Student: The target is a glycosyl transferase from Clostridia.

Target sequence: MIGNKFNLATVRKYKEKLDNLGSMVNDLLYGIGLQKINKEDKEILIRSFDNVVKLSGMYNDVAEQVISNKQIITNDPQKYIGDNLSNACTLTEMVYNKYKHLSRFGK

Starting minibinder: SIQIRIVRLLRRYAKVLGLIPDDSDDDDDDITEEDARLLLKLLRNSDAVSSEDKARLKKKFPGYIKVFEKFGISVN

Here is the predicted structure of the unmutated complex.
Amino acid sequence: MIGNKFNLATVRKYKEKLDNLGSMVNDLLYGIGLQKINKEDKEILIRSFDNVVKLSGMYNDVAEQVISNKQIITNDPQKYIGDNLSNACTLTEMVYNKYKHLSRFGK
Amino acid sequence: SIQIRIVRLLRRYAKVLGLIPDDSDDDDDDITEEDARLLLKLLRNSDAVSSEDKARLKKKFPGYIKVFEKFGISVN
């Protein structure tokens, strides 16, 4: 049932993208510092955050369908997750690349 | 464990955005798969989470609830 809606290799790639996204946000927080990030770039991070909220909602819907119905009924949940994750990564990378030279972690 | 990763990521975004304090309180080791599912369910539709589960989540994860309240999610 899950295999009809998700490809294992793709799901593993999403995990890697989430881990990388988390690493960039962690570096922005602890390596660079929020006081250095200007308001315009924080607004870009808010947009990225909104994409993460959307993909999280889809993951939750899928989990509830599997628990409740033993099958996924949502149309193309993998694409919805992938599109929102791609947008979140792009937006956070834009900000991260501007500031990464200031990181005390040397990235 | 994707849902646990997402819940942790959302908190870190909220910290970097200045929406909650960046304190040393870190509850990553305490998040179960069920906790993560309920936190994400609360974020998506707060009315779908029981009052008992809301009370438990508020007690166990006050930092996450602060994030949700900053985005307009009422947790009674």

All structures and changes in binding here come from prediction, not measurement.

What happens with binder Lys41 to Ile? The lysine, in helix 2, rests against target Glu64.

Tutor: The candidate ranks worse, so the starting sequence remains the working design. The prediction cannot place the edited binder reliably, but a positive side chain probably suits that acidic neighbor better.

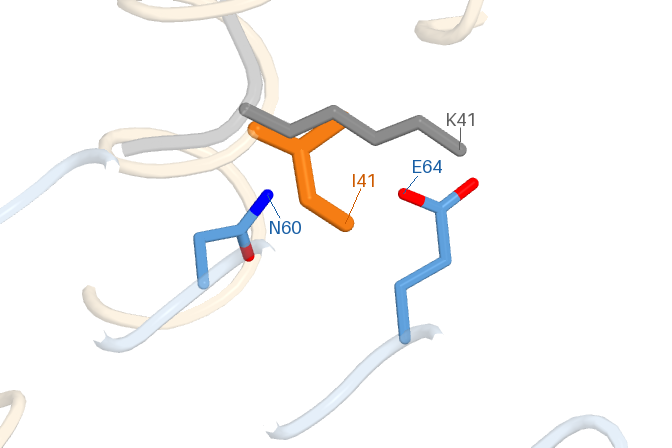
Binder Lys41 to Ile near target Asn60 and Glu64, with the old side chain gray, the new one orange and target residues blue. These views use one predicted model apiece and draw its polar contacts as dashes; the description keeps to bonds found in a majority of the models.

Student: Binder Arg37, in the same helix, just grazes target Asn60 and Ile67. How about Arg37 to Lys?

Tutor: The calculation disfavors it and finds no dependable binding position. The charge is unchanged, so arginine's reach or broad tip may matter.

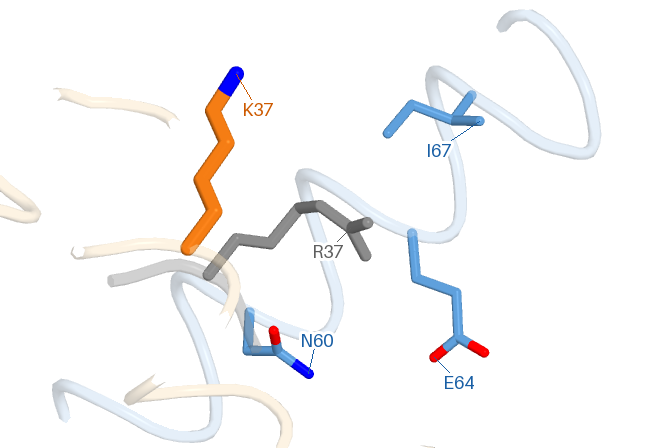
Binder Arg37 to Lys, with target Asn60, Glu64 and Ile67.

Student: And binder Phe71 to Met, in helix 4, where the ring lies against target Phe49?

Tutor: It ranks far better and becomes the working design. Methionine still meets target Phe49, while binder Ile2 loses contact with target Leu18. A flexible chain may fit the target's ring more comfortably, though the contacts don't explain so large a gain.

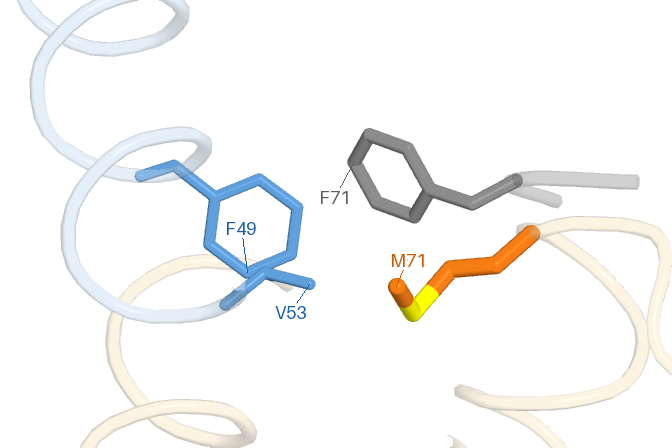
Binder Phe71 to Met beside target Phe49 and Val53.

Student: What about binder Ala14 to Gly? This helix 1 alanine has no consistent contact with the target.

Tutor: That ranks worse, so alanine stays. Glycine has no consistent contact either, and its flexibility probably weakens the helix.

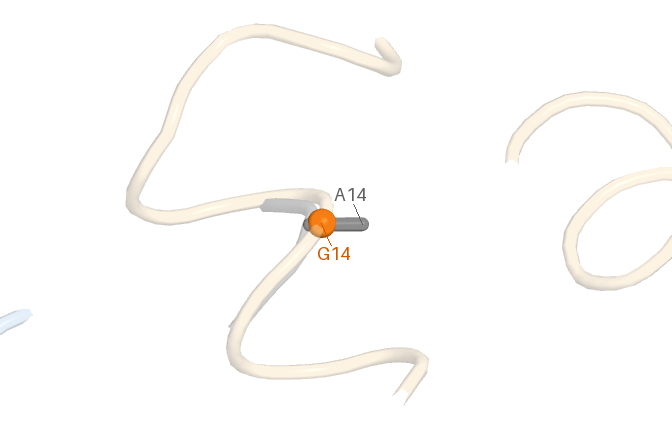
Binder Ala14 to Gly, with no target residue close enough to draw.

Student: Suppose helix 1 takes both Arg12 to Asp and Leu17 to Arg. Binder Arg12 brushes target Val25, Asn26 and Leu29, while binder Leu17 sits against target Lys42, Leu45, Ile46 and Phe49.

Tutor: The pair is predicted to be very damaging and is dropped. No reliable complex emerges. Pushing a positive charge into a greasy patch beside a lysine is a plausible cause, but the edits' effects can't be separated.

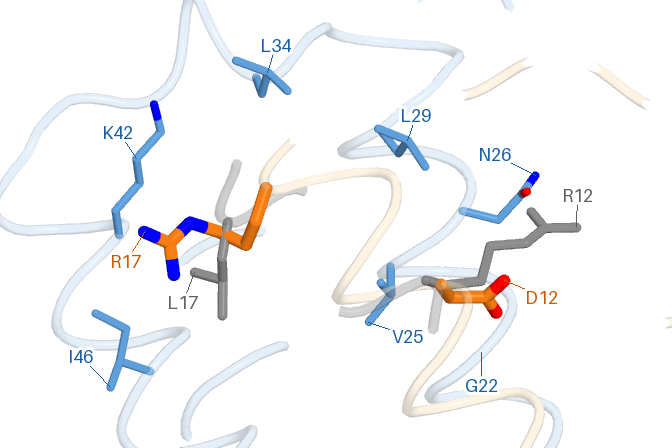
Binder Arg12 to Asp and Leu17 to Arg, laid onto the earlier design's pose, near target Val25, Asn26, Leu29, Lys42 and Ile46.

Student: Binder Arg5, in helix 1, forms a salt bridge with target Asp19 but also touches the target's like-charged Lys15. How does Arg5 to His fare?

Tutor: It ranks far worse, leaving the binder's placement uncertain, so arginine stays. Histidine is shorter and mostly neutral, and probably cannot sustain the salt bridge.

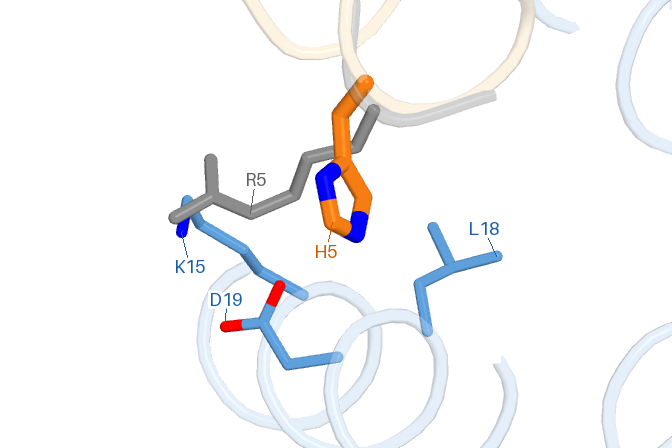
Binder Arg5 to His, with target Lys15, Leu18 and Asp19.

Student: Next door, binder Ile6 nestles among target Leu18, Leu55, Ser56 and Tyr59. What does Ile6 to Leu do?

Tutor: It is predicted to be advantageous and joins the working design. Leucine touches target Leu18, Ser56 and Tyr59. Binder Ile2 regains target Leu18 and binder Leu43 reaches target Val53, although binder Arg5 loses its packing against target Asp19. Leucine's shape and stronger preference for helices may help this region settle.

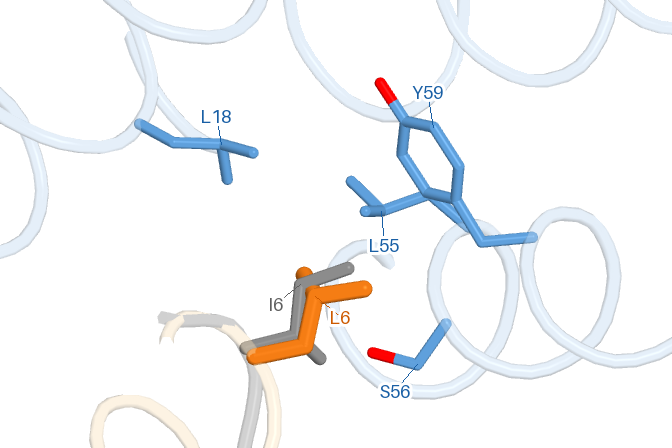
Binder Ile6 to Leu among target Leu18, Leu55, Ser56 and Tyr59.

Student: A turn along, binder Leu10 contacts target Phe49, Val52 and Val53. What about Leu10 to Ala?

Tutor: The calculation disfavors it, so it is set aside. Alanine keeps only target Phe49, and binder Leu9 loses target Val25. A new hydrogen bond from binder Gln3 to target Asn60 apparently cannot offset the missing hydrophobic bulk.

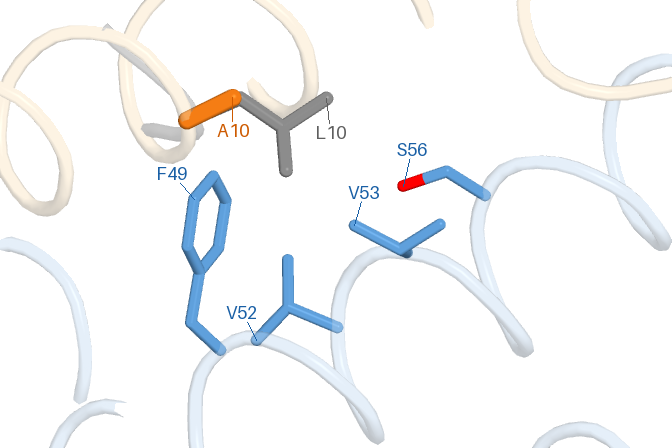
Binder Leu10 to Ala, with target Phe49, Val52, Val53 and Ser56.

Student: And binder Leu10 to Ile, starting from those same contacts?

Tutor: This candidate ranks better and is carried forward. Isoleucine also keeps only target Phe49. Binder Ile2 gains target Lys15, while binder Met71 loses target Val53. The contacts at position 10 don't explain the difference from alanine, but isoleucine may preserve bulk that supports the binder's own packing.

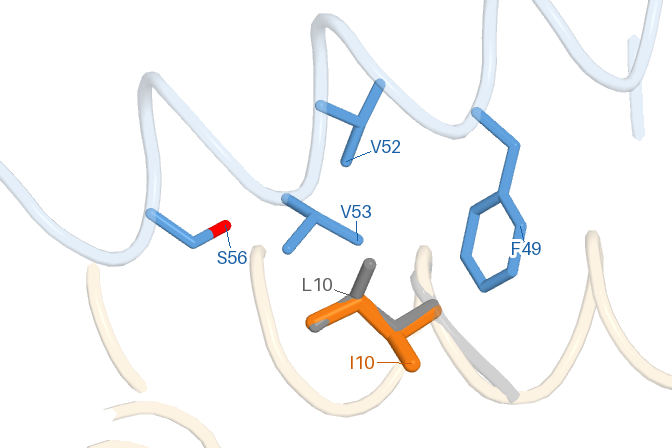
Binder Leu10 to Ile, with target Phe49, Val52, Val53 and Ser56.

Student: Binder Leu19, in a loop, only skims target Phe49. How does Leu19 to Phe do?

Tutor: It is predicted to be tolerated, ranking about the same, and the working design keeps leucine. The new ring settles against target Phe49 and binder Met71 regains target Val53, so added contact need not improve a design.

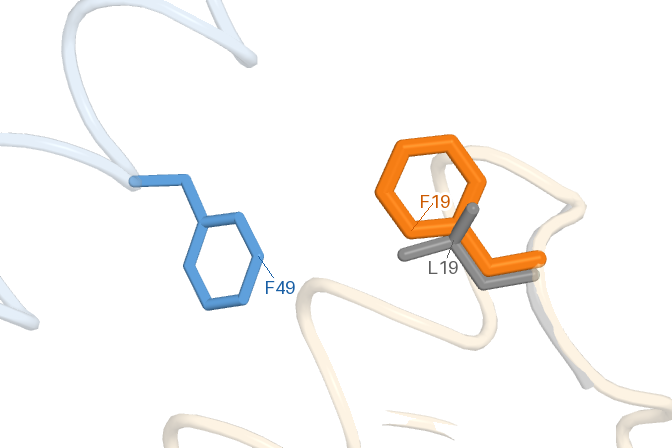
Binder Leu19 to Phe beside target Phe49.

Student: What of binder Arg44 to Leu? This helix 2 arginine lies over target Gly57 and forms a salt bridge with target Asp61.

Tutor: The calculation strongly disfavors it, and arginine is retained. There is no trustworthy arrangement to inspect, but leucine cannot pair with aspartate's charge, which is the likely cost.

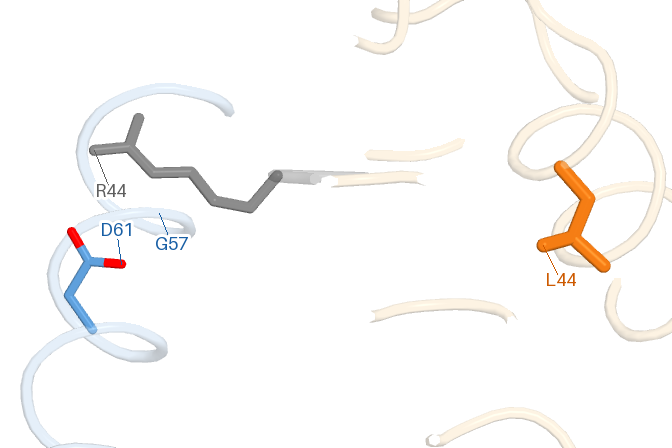
Binder Arg44 to Leu, laid onto the earlier design's pose, with target Gly57 and Asp61.

Student: Binder Arg12 now leans on target Tyr30, and binder Asp22, in a loop, lightly touches target Leu29 and Tyr30. What about Arg12 to Met with Asp22 to Ala?

Tutor: Together they rank better, and both enter the working design. Methionine lies against target Val25 and Asn26, while the alanine's backbone hydrogen-bonds to target Tyr30. Uncharged residues may suit this largely nonpolar stretch, though neither edit can be credited alone.

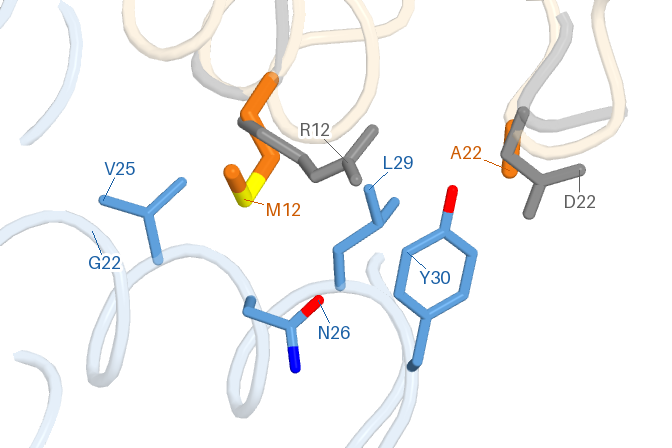
Binder Arg12 to Met and Asp22 to Ala near target Val25, Asn26, Leu29 and Tyr30.

Student: In the working design, binder Leu6 touches target Leu18, Leu55, Ser56 and Tyr59. What happens with Leu6 to Trp?

Tutor: It ranks far worse, so leucine stays. Tryptophan keeps those neighbors and adds target Val52, and helix 1 gains other contacts too. However, binder Ile2 loses target Lys15, and binder Arg37 loses a salt bridge it has by now with target Glu64. The bulky ring may shift how the binder sits.

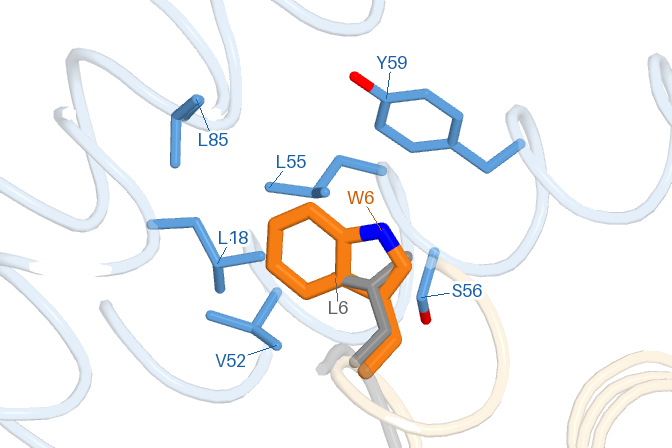
Binder Leu6 to Trp among target Leu18, Val52, Leu55, Ser56 and Tyr59.

Student: Consider binder Tyr13 to Leu with Ala22 to Asp. The helix 1 tyrosine contacts target Val25, Ser48, Phe49 and Val52, and hydrogen-bonds to target Ser48 and Thr92. The alanine has its backbone bond to target Tyr30.

Tutor: This is predicted to be highly damaging, and neither edit is kept. Leucine retains the hydrophobic neighbors but not the hydrogen bonds, and aspartate only grazes target Leu29 and Tyr30. Binder Lys15 also loses its hydrogen bond to target Tyr30. These lost polar links probably matter, though each edit's share is unknown.

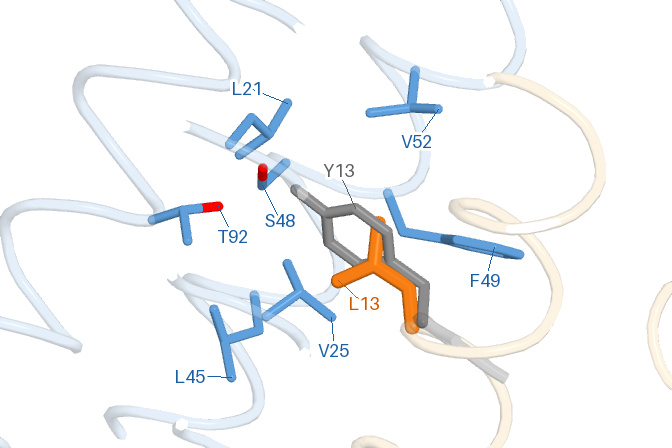
Binder Tyr13 to Leu, with target Val25, Ser48, Phe49, Val52 and Thr92.

Student: How about binder Leu17 to Tyr with Lys41 to Met? The leucine touches target Leu45, Ile46 and Phe49, and the lysine now forms a salt bridge with target Glu64.

Tutor: The candidate ranks far worse and is discarded. Tyrosine keeps target Ile46 and Phe49 but loses Leu45, and methionine merely brushes target Asn60. Neither binder position 37 nor 41 now bridges to target Glu64. Lost charge pairing would fit the earlier isoleucine result at 41, but tyrosine may also fit poorly.

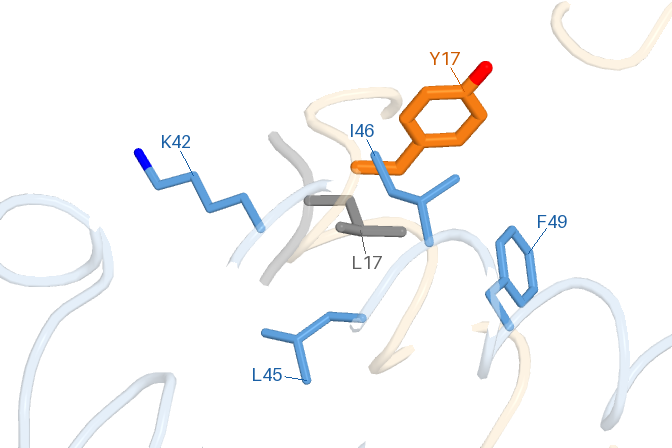
Binder Leu17 to Tyr near target Lys42, Leu45, Ile46 and Phe49.

Student: Binder Leu40, in helix 2, rests on target Asn60. And Leu40 to Phe?

Tutor: It is heavily disfavored by the calculation, so leucine remains. Phenylalanine touches target Ser56 as well as Asn60, and binder Gln3 gains a hydrogen bond to that asparagine, but binder Arg37 loses its bridge to target Glu64. The larger ring may nudge helix 2 out of position.

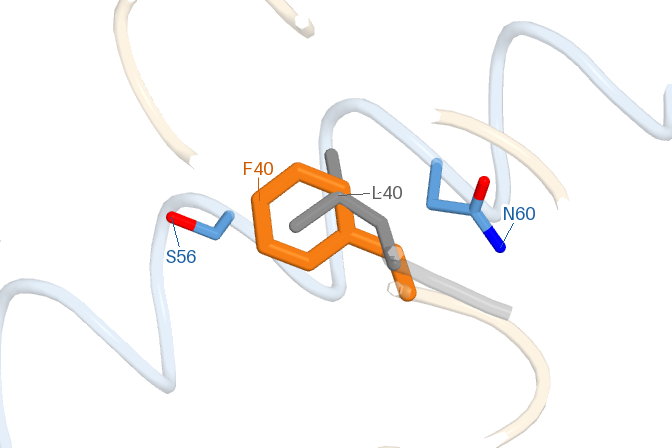
Binder Leu40 to Phe beside target Ser56 and Asn60.

Student: Back in the loop, where binder Leu19 skims target Phe49, what does Leu19 to Gln do?

Tutor: It ranks worse and is not adopted. Glutamine skims the same ring, while binder Arg37 loses contact with target Ile67. Since phenylalanine is tolerated, this position may prefer a hydrophobic residue, though its direct contacts explain little.

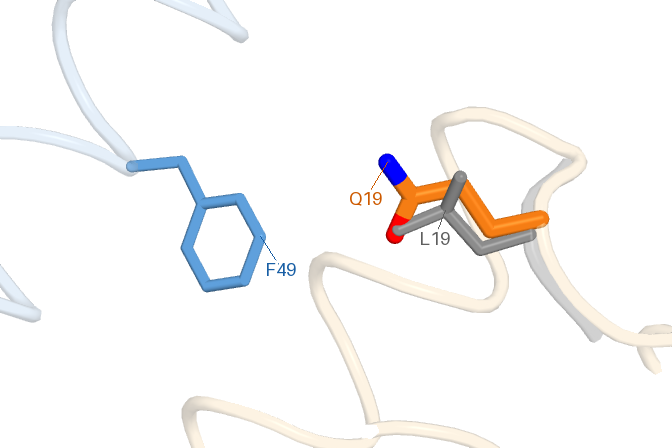
Binder Leu19 to Gln beside target Phe49.

Student: Which design is best overall?

Tutor: The one carrying Ile6 to Leu, Leu10 to Ile, Arg12 to Met, Asp22 to Ala and Phe71 to Met. It ranks far better than the start, and its interface is predicted with confidence.

Final sequence: SIQIRLVRLIRMYAKVLGLIPADSDDDDDDITEEDARLLLKLLRNSDAVSSEDKARLKKKFPGYIKVFEKMGISVN

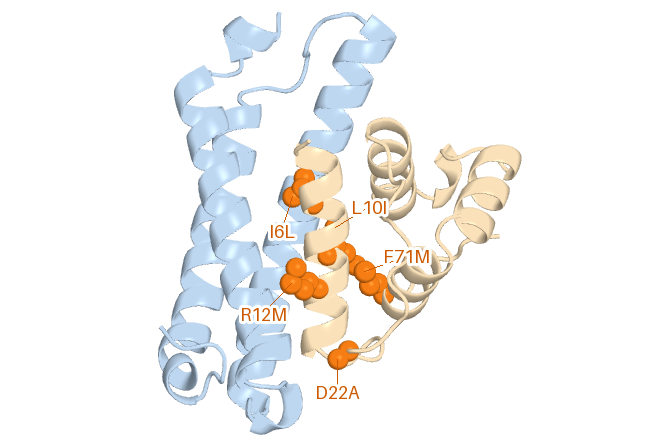
The final complex, with the target pale blue, the binder pale orange and side chains that differ from the start as orange spheres.

Student: So what does this target want from a binder?

Tutor: The predictions favor medium-sized hydrophobic side chains along helix 1. Binder Ile2 and Leu6 cover target Leu18 and Tyr59, while binder Leu9, Met12 and Val16 follow the target from Leu21 to Leu29. Binder Ile10 and Leu17, joined by flexible Met71 from helix 4, gather around target Phe49.

They also favor keeping the polar links. Binder Tyr13 hydrogen-bonds to target Ser48 and Thr92, and binder Lys15 and the Ala22 backbone to target Tyr30. Long, positive side chains meet the acids: binder Arg5 at target Asp19, binder Arg44 at target Asp61, and binder Arg37 and Lys41 at target Glu64.

They disfavor removing those charges, and even swapping arginine for lysine at binder position 37. Other things to avoid in the binder are large rings at 6 or 40, alanine at 10, glycine at 14 and glutamine at 19. Across these predictions, a suitable shape and charge seem to count for more than extra contacts.